The starting design was an 84-residue minibinder set against a secreted protein from Actinomycetes, possibly a single domain of it.

Target sequence: MRLPIGTYAVDTRSGRVGRVMGHEGPYVQLRPYGGGREWDCAPEALRTATSAERLRAATAYANARSRGEVP

Starting binder: MDIDDLTFTEEPIPFTDAELDRYIRESGDPATRSLLEQIRANARRARRAGAARYLARVLDTEEGRFLPFLLELDGDRIGLRVPL

The two are predicted to dock like this:
């Protein structure tokens, strides 16, 4: 079963949260909070993110932006 | 920082009151629990004020800084939008 495009998911191998943007070949493409470079995630490593996990990821992005670590 | 530069995500992070209480109860990370507790407190303030949209300034205790979040309230549901 494939997560729909637009779903927020956790890449369980890295712990990263992203939005499902596409399904290319054997991989799912995830976009980080705030946008930027997408990464590939194996479907078996993927699960739906909870709202608490999304909050933590979004907060981490906002703080990184404040520190000038991301655009 | 110019407040006119504040933009927020189009898609809110959804919580119900019950989910928020559960996440607070279950969180093992003090910084995360603090964020969730502050969101709950701000949602309660917004409801008392009758506001459907409410700008919440939340202290991230690990960073020692405030972050602006936009709360959208609809009954027991809270939509949280994040600064971009």
């Amino acid at each position: 079963m494939r997560l729909p495009i637009g779903t927020y998911a956790v890449d369980t191998r890295s712990g990263r949260v992203g939005r499902v943007m596409g399904h290319e070949g054997p991989y799912v493409q995830l976009r980080p909070y705030g946008g930027g470079r997408e990464w590939d995630c194996a479907p078996e490593a993927l699960r739906t993110a909870t709202s608490a996990e999304r909050l933590r990821a979004a907060t981490a992005y906002a703080n990184a932006r404040s520190r000038g670590e991301v655009p | 920082m110019d407040i006119d530069d504040l933009t927020f995500t189009e898609e809110p992070i959804p919580f119900t009151d019950a989910e928020l209480d559960r996440y607070i109860r279950e969180s093992g990370d003090p910084a995360t629990r603090s964020l969730l507790e502050q969101i709950r407190a701000n949602a309660r303030r917004a409801r008392r004020a009758g506001a459907a949209r409410y700008l919440a300034r939340v202290l991230d205790t690990e960073e020692g800084r405030f972050l602006p979040f936009l709360l959208e309230l609809d009954g027991d549901r809270i939509g949280l939008r994040v600064p971009l």

Every structure and binding outcome here came from computation rather than measurement.

The binder lay along a target helix, gathering F15, L36, I39, F69 and L80 around target L55. Its I13 and Y23 covered the start of that helix, while E11, D29 and E63 formed salt bridges with target R19, R56 and R67, respectively. Each candidate was built from the best design so far, called the template, and compared with it.

With A31Y in place, predicted binding rose sharply. Alanine, in the binder's second helix, had only grazed target R56; tyrosine also brushed target T59 and N63. Binder L35 and P83 gained packing, while F69 and L84 lost contacts. The ring may have improved the seating, though its light contacts hardly explained so large a gain. This candidate became the template.

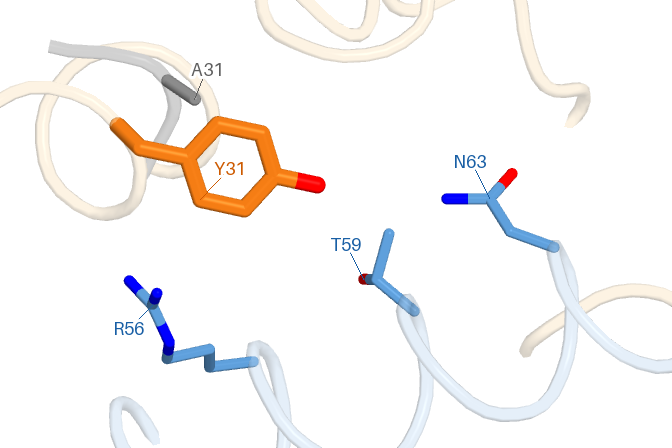
A31Y beside target R56, T59 and N63, with the old side chain gray, the new one orange and target residues blue. The close-ups each come from a single predicted structure, whose polar contacts are dashed; a bond that most other predictions lack is treated as absent in the text.

The call for I13Q was that predicted binding was far down. Isoleucine, in the first strand, had rested against target S51 and R54; with glutamine, the binder could not be placed reliably. A flexible polar side chain probably suited this packing site poorly.

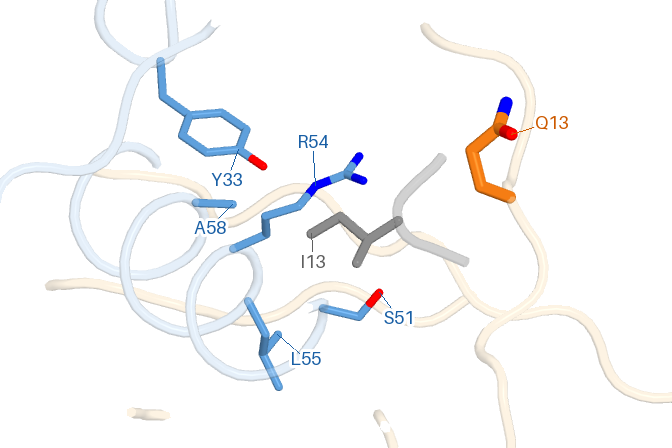
I13Q laid onto the earlier pose, near target S51, R54 and L55.

Y23R was assessed, and the modelled binder fell far short of the template. The first-helix tyrosine had lain against target T50 and A52, and the arginine variant yielded no dependable pose. Losing the ring, or adding positive charge near an arginine-rich helix, could have been responsible.

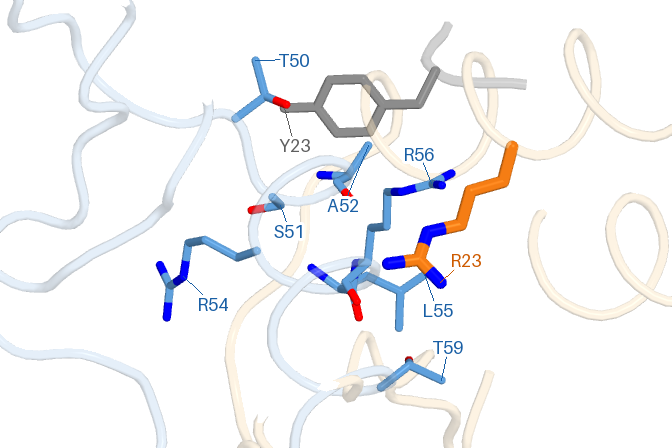
Y23R laid onto the earlier pose, near target T50, S51 and A52.

Against the template, I39F was predicted to make a poorer binder. Both side chains reached target L55 from the second helix. Binder I13 gained contact with that leucine, but L35 lost it and P83 left target A62, suggesting that the bulkier ring disturbed neighbouring packing.

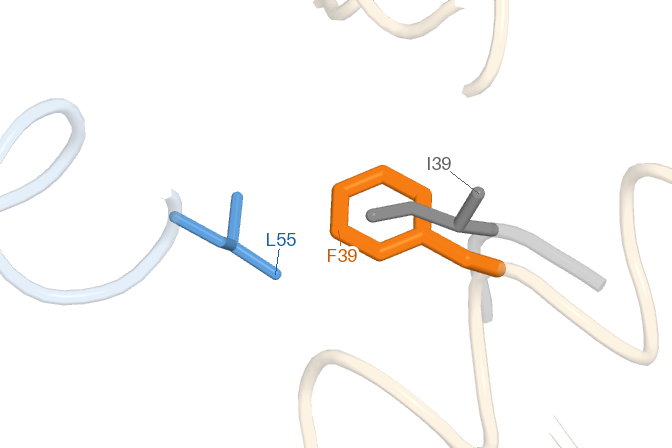
I39F beside target L55.

Once L67T was introduced, the binder was expected to hold the target more loosely. Leucine, in the third strand, had skimmed target T59 and N63. Threonine hydrogen-bonded to the latter, while binder I39 lost target L55. The new bond apparently did not compensate for a shorter, less hydrophobic side chain.

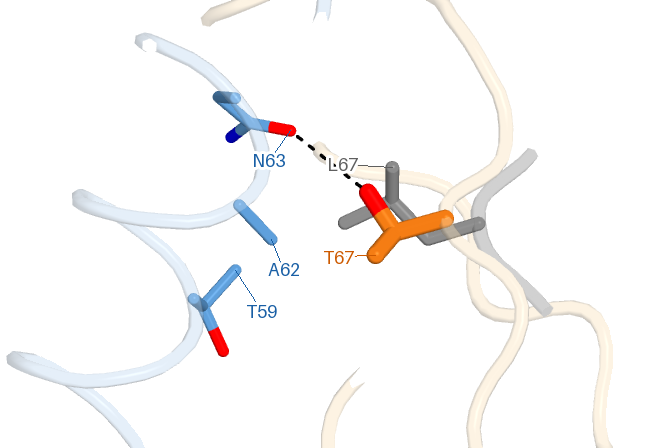
L67T beside target T59, A62 and N63.

Compared with the template, the binder carrying E11D+D60S showed a gain in computed affinity. Both swaps lay in loops. D11 preserved glutamate's hydrogen bond and packing with target Y8 and its salt bridge with target R19. S60 kept aspartate's hydrogen bond to target N63 and added a backbone one. Binder Y31 and L67 also engaged that asparagine, although E63 lost its salt bridge. Neither swap could be credited from this candidate alone, and both entered the template.

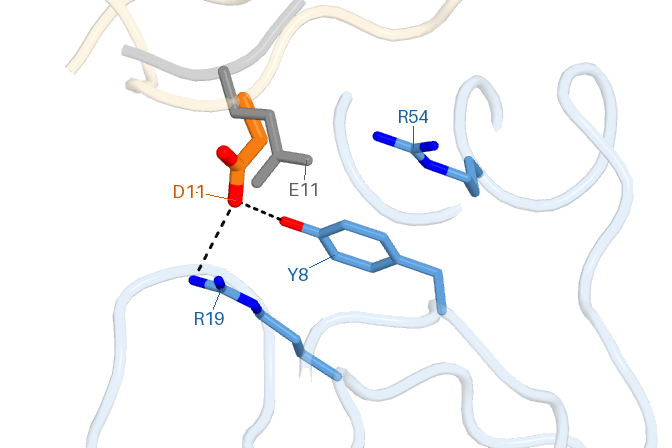
E11D beside target Y8, R19 and R54.

With P12Q+Y31N in place, predicted binding fell steeply. Loop position 12 kept its backbone hydrogen bond to target R54, but N31 made no lasting contact where tyrosine had bonded to target N63. Binder D29 also lost its salt bridge. Asparagine's short reach or the loss of proline's rigidity could have mattered; the pairing left this unresolved.

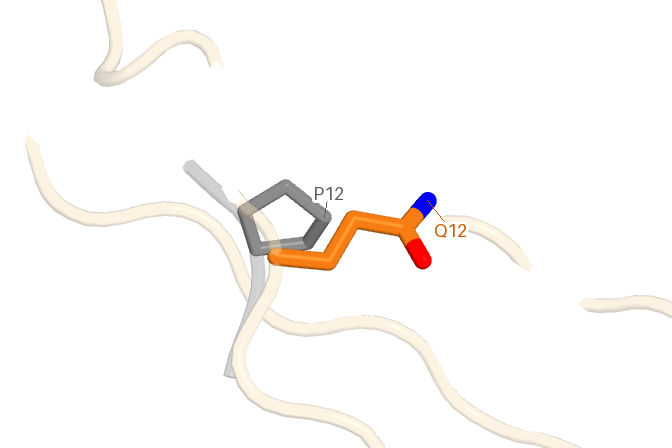
P12Q, with no target residue close enough to be drawn.

For S60D, the prediction was that binding was down. This reversal kept a hydrogen bond to target N63 but removed the backbone one, along with the bond from binder Y31, even as E63 recovered its salt bridge. Because D11 stayed, the comparison isolated a benefit from serine, whose small, neutral side chain perhaps let the loop settle closer.

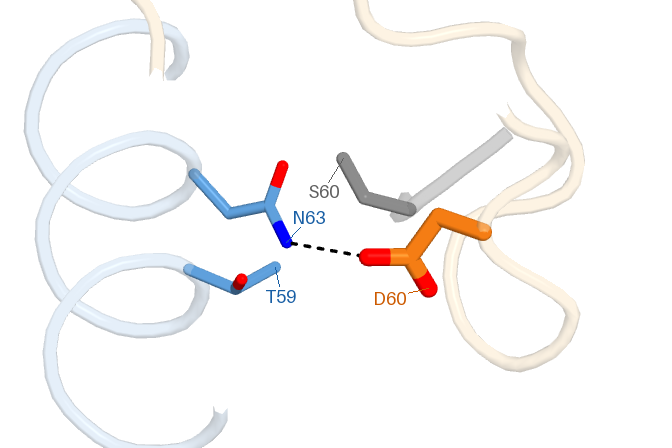
S60D beside target T59 and N63.

On assessment, I13L was predicted to underperform the template. Leucine kept target R54 but exchanged target S51 for L55, and binder Y23, L80 and L84 each lost some packing. Together with the glutamine result, this suggested that the strand needed isoleucine's particular branched shape as well as its hydrophobicity.

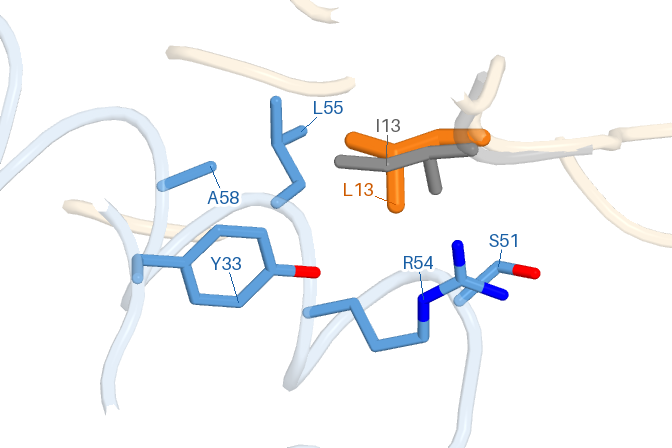
I13L beside target S51, R54 and L55.

Relative to the template, L67V was predicted to leave a much poorer binder. Leucine by now spanned target A62, N63 and S66, whereas valine reached only the alanine. The pose shifted, and binder D11 traded its salt bridge with target R19 for one with target R54. Like threonine, valine is short and branches near the backbone, so both probably lacked the necessary reach.

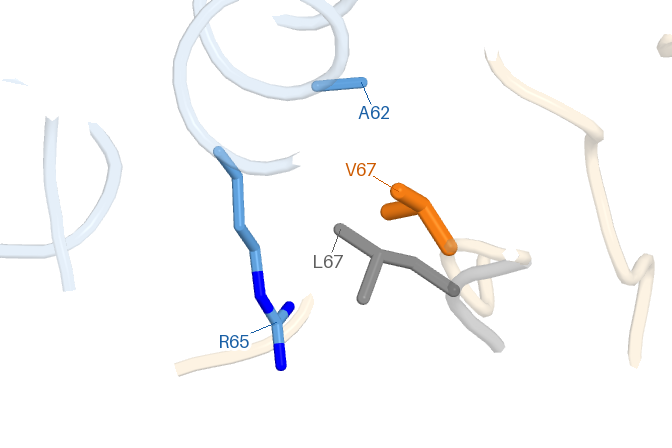
L67V near target A62 and R65, with the old binder laid onto the new pose.

Once it carried L35Y, the modelled binder held the target far more loosely. This second-helix leucine had contacted target L55 and T59. Tyrosine kept the threonine but left the leucine and hydrogen-bonded to target N63. The binder shifted, its F15 and Y23 losing target S51 and T50, respectively. The ring seemed too large for the original fit.

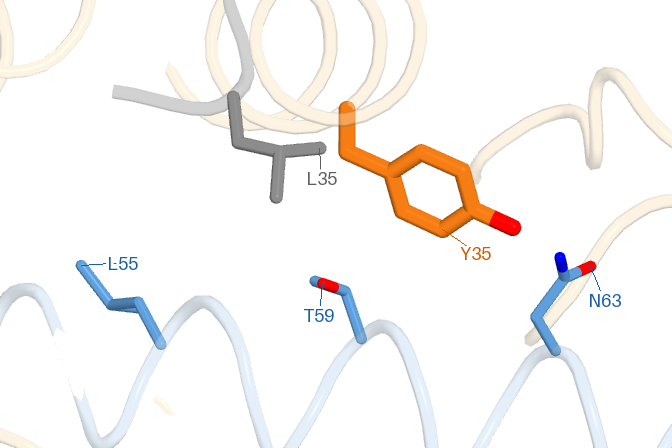
L35Y beside target L55, T59 and N63.

In comparison to the template, P12W+Y23I showed a large loss of predicted affinity. W12 retained the backbone bond to target R54. I23 touched only target A52, where tyrosine had also covered target T50 and S51. Reduced coverage was a plausible cause, but it could not be separated from the effect of replacing proline.

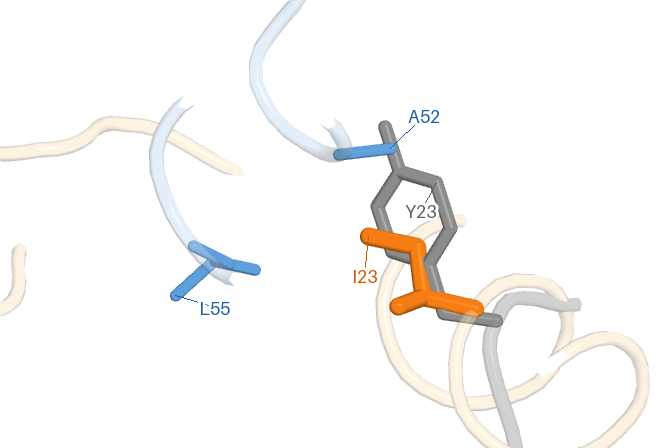
Y23I near target A52 and L55, with the old binder laid onto the new pose.

With E63H in place, computed binding dropped sharply. The loop glutamate had been only lightly in touch with target R67, and histidine packed against it, while binder S60 lost its backbone bond to target N63 and binder L67 its packing there. Negative charge near the arginine may have helped even without a steady salt bridge.

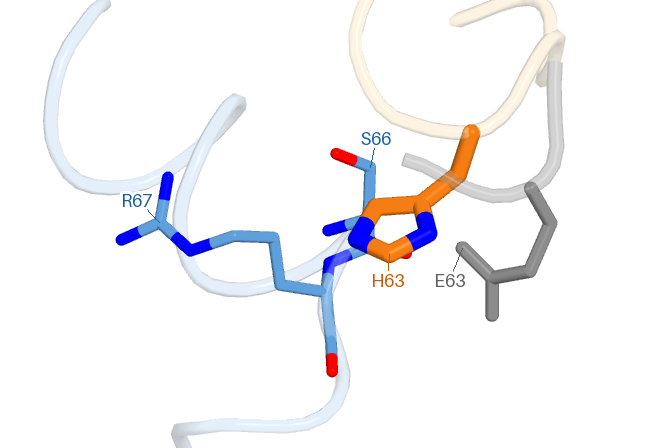
E63H near target S66 and R67, with the old binder laid onto the new pose.

The call for D29A put predicted binding far below the template's. The loop aspartate had formed a salt bridge with target R56, and alanine offered no persistent contact. Binder D11 also lost target Y8, and binder F15 lost target S51, suggesting that the charge pair helped position the wider interface.

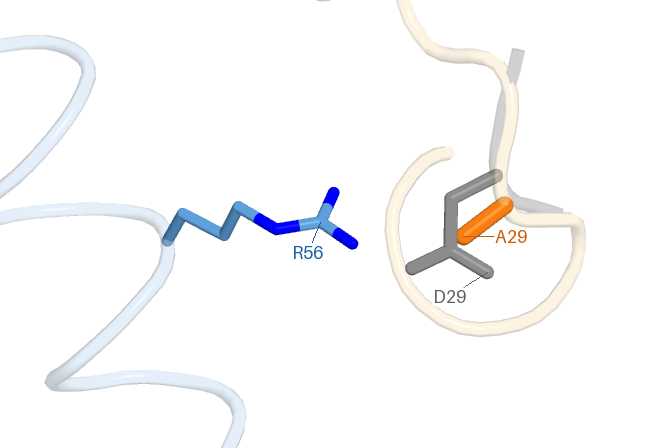
D29A near target R56, with the old binder laid onto the new pose.

F15L was assessed and predicted to perform much worse than the template. From the first strand, phenylalanine had bridged target S51 and L55; leucine kept only the serine. The smaller side chain apparently could not fill the ring's place in the hydrophobic cluster.

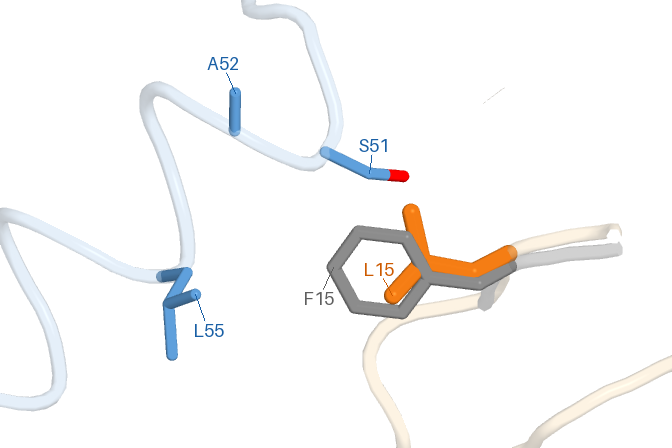
F15L beside target S51, A52 and L55.

Against the template, T32V was predicted to make a better binder. The second-helix threonine had merely grazed target A52 and R56, whereas valine packed against the arginine. Binder I39 regained target L55 as L80 lost it, and binder V82 gained target A62. Replacing a hydroxyl with a methyl probably suited the hydrocarbon stretch of the arginine's side chain. The swap was kept.

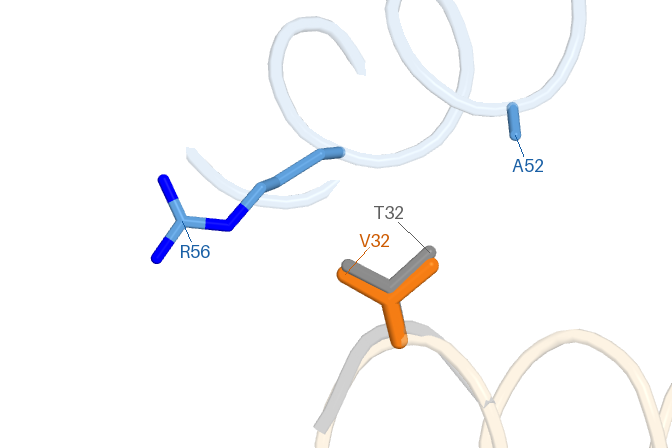
T32V beside target A52 and R56.

The best design overall carried E11D+A31Y+T32V+D60S. It had a confidently modelled interface and was predicted to bind far better than the start.

Final binder: MDIDDLTFTEDPIPFTDAELDRYIRESGDPYVRSLLEQIRANARRARRAGAARYLARVLSTEEGRFLPFLLELDGDRIGLRVPL

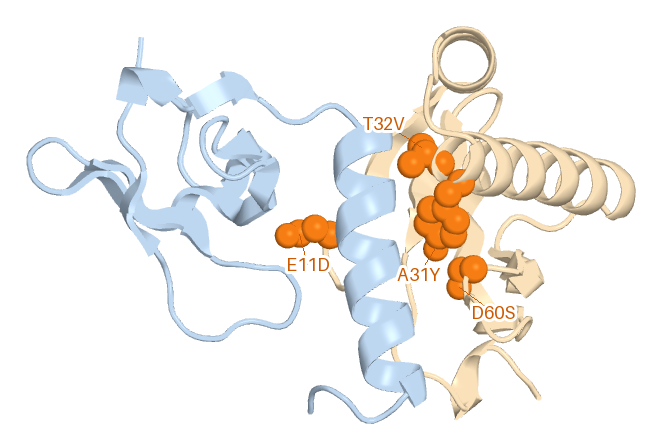
The final complex, with the target pale blue, the binder pale orange and the side chains changed from the start as orange spheres.

For this target, the predictions favored hydrophobic packing around target L55, supplied by binder F15, L35, L36 and I39, with isoleucine at binder position 13 and tyrosine at 23 covering the start of the helix. Target R56 was best served by an acid at binder position 29 and a small nonpolar valine at 32. Around target N63, the preferred binder residues were a long, hydrogen-bonding tyrosine at 31, a small serine at 60 and a leucine at 67. The favored binder also kept acids at 11 and 63, near target R19 and R67.

The predictions argued against enlarging binder positions 35 or 39, shrinking 15 or 67, reshaping 13, putting arginine at 23, or removing the charge at 29 or 63. Even swaps between similar hydrophobic residues could cost predicted affinity, and a new hydrogen bond did not reliably make up for lost packing.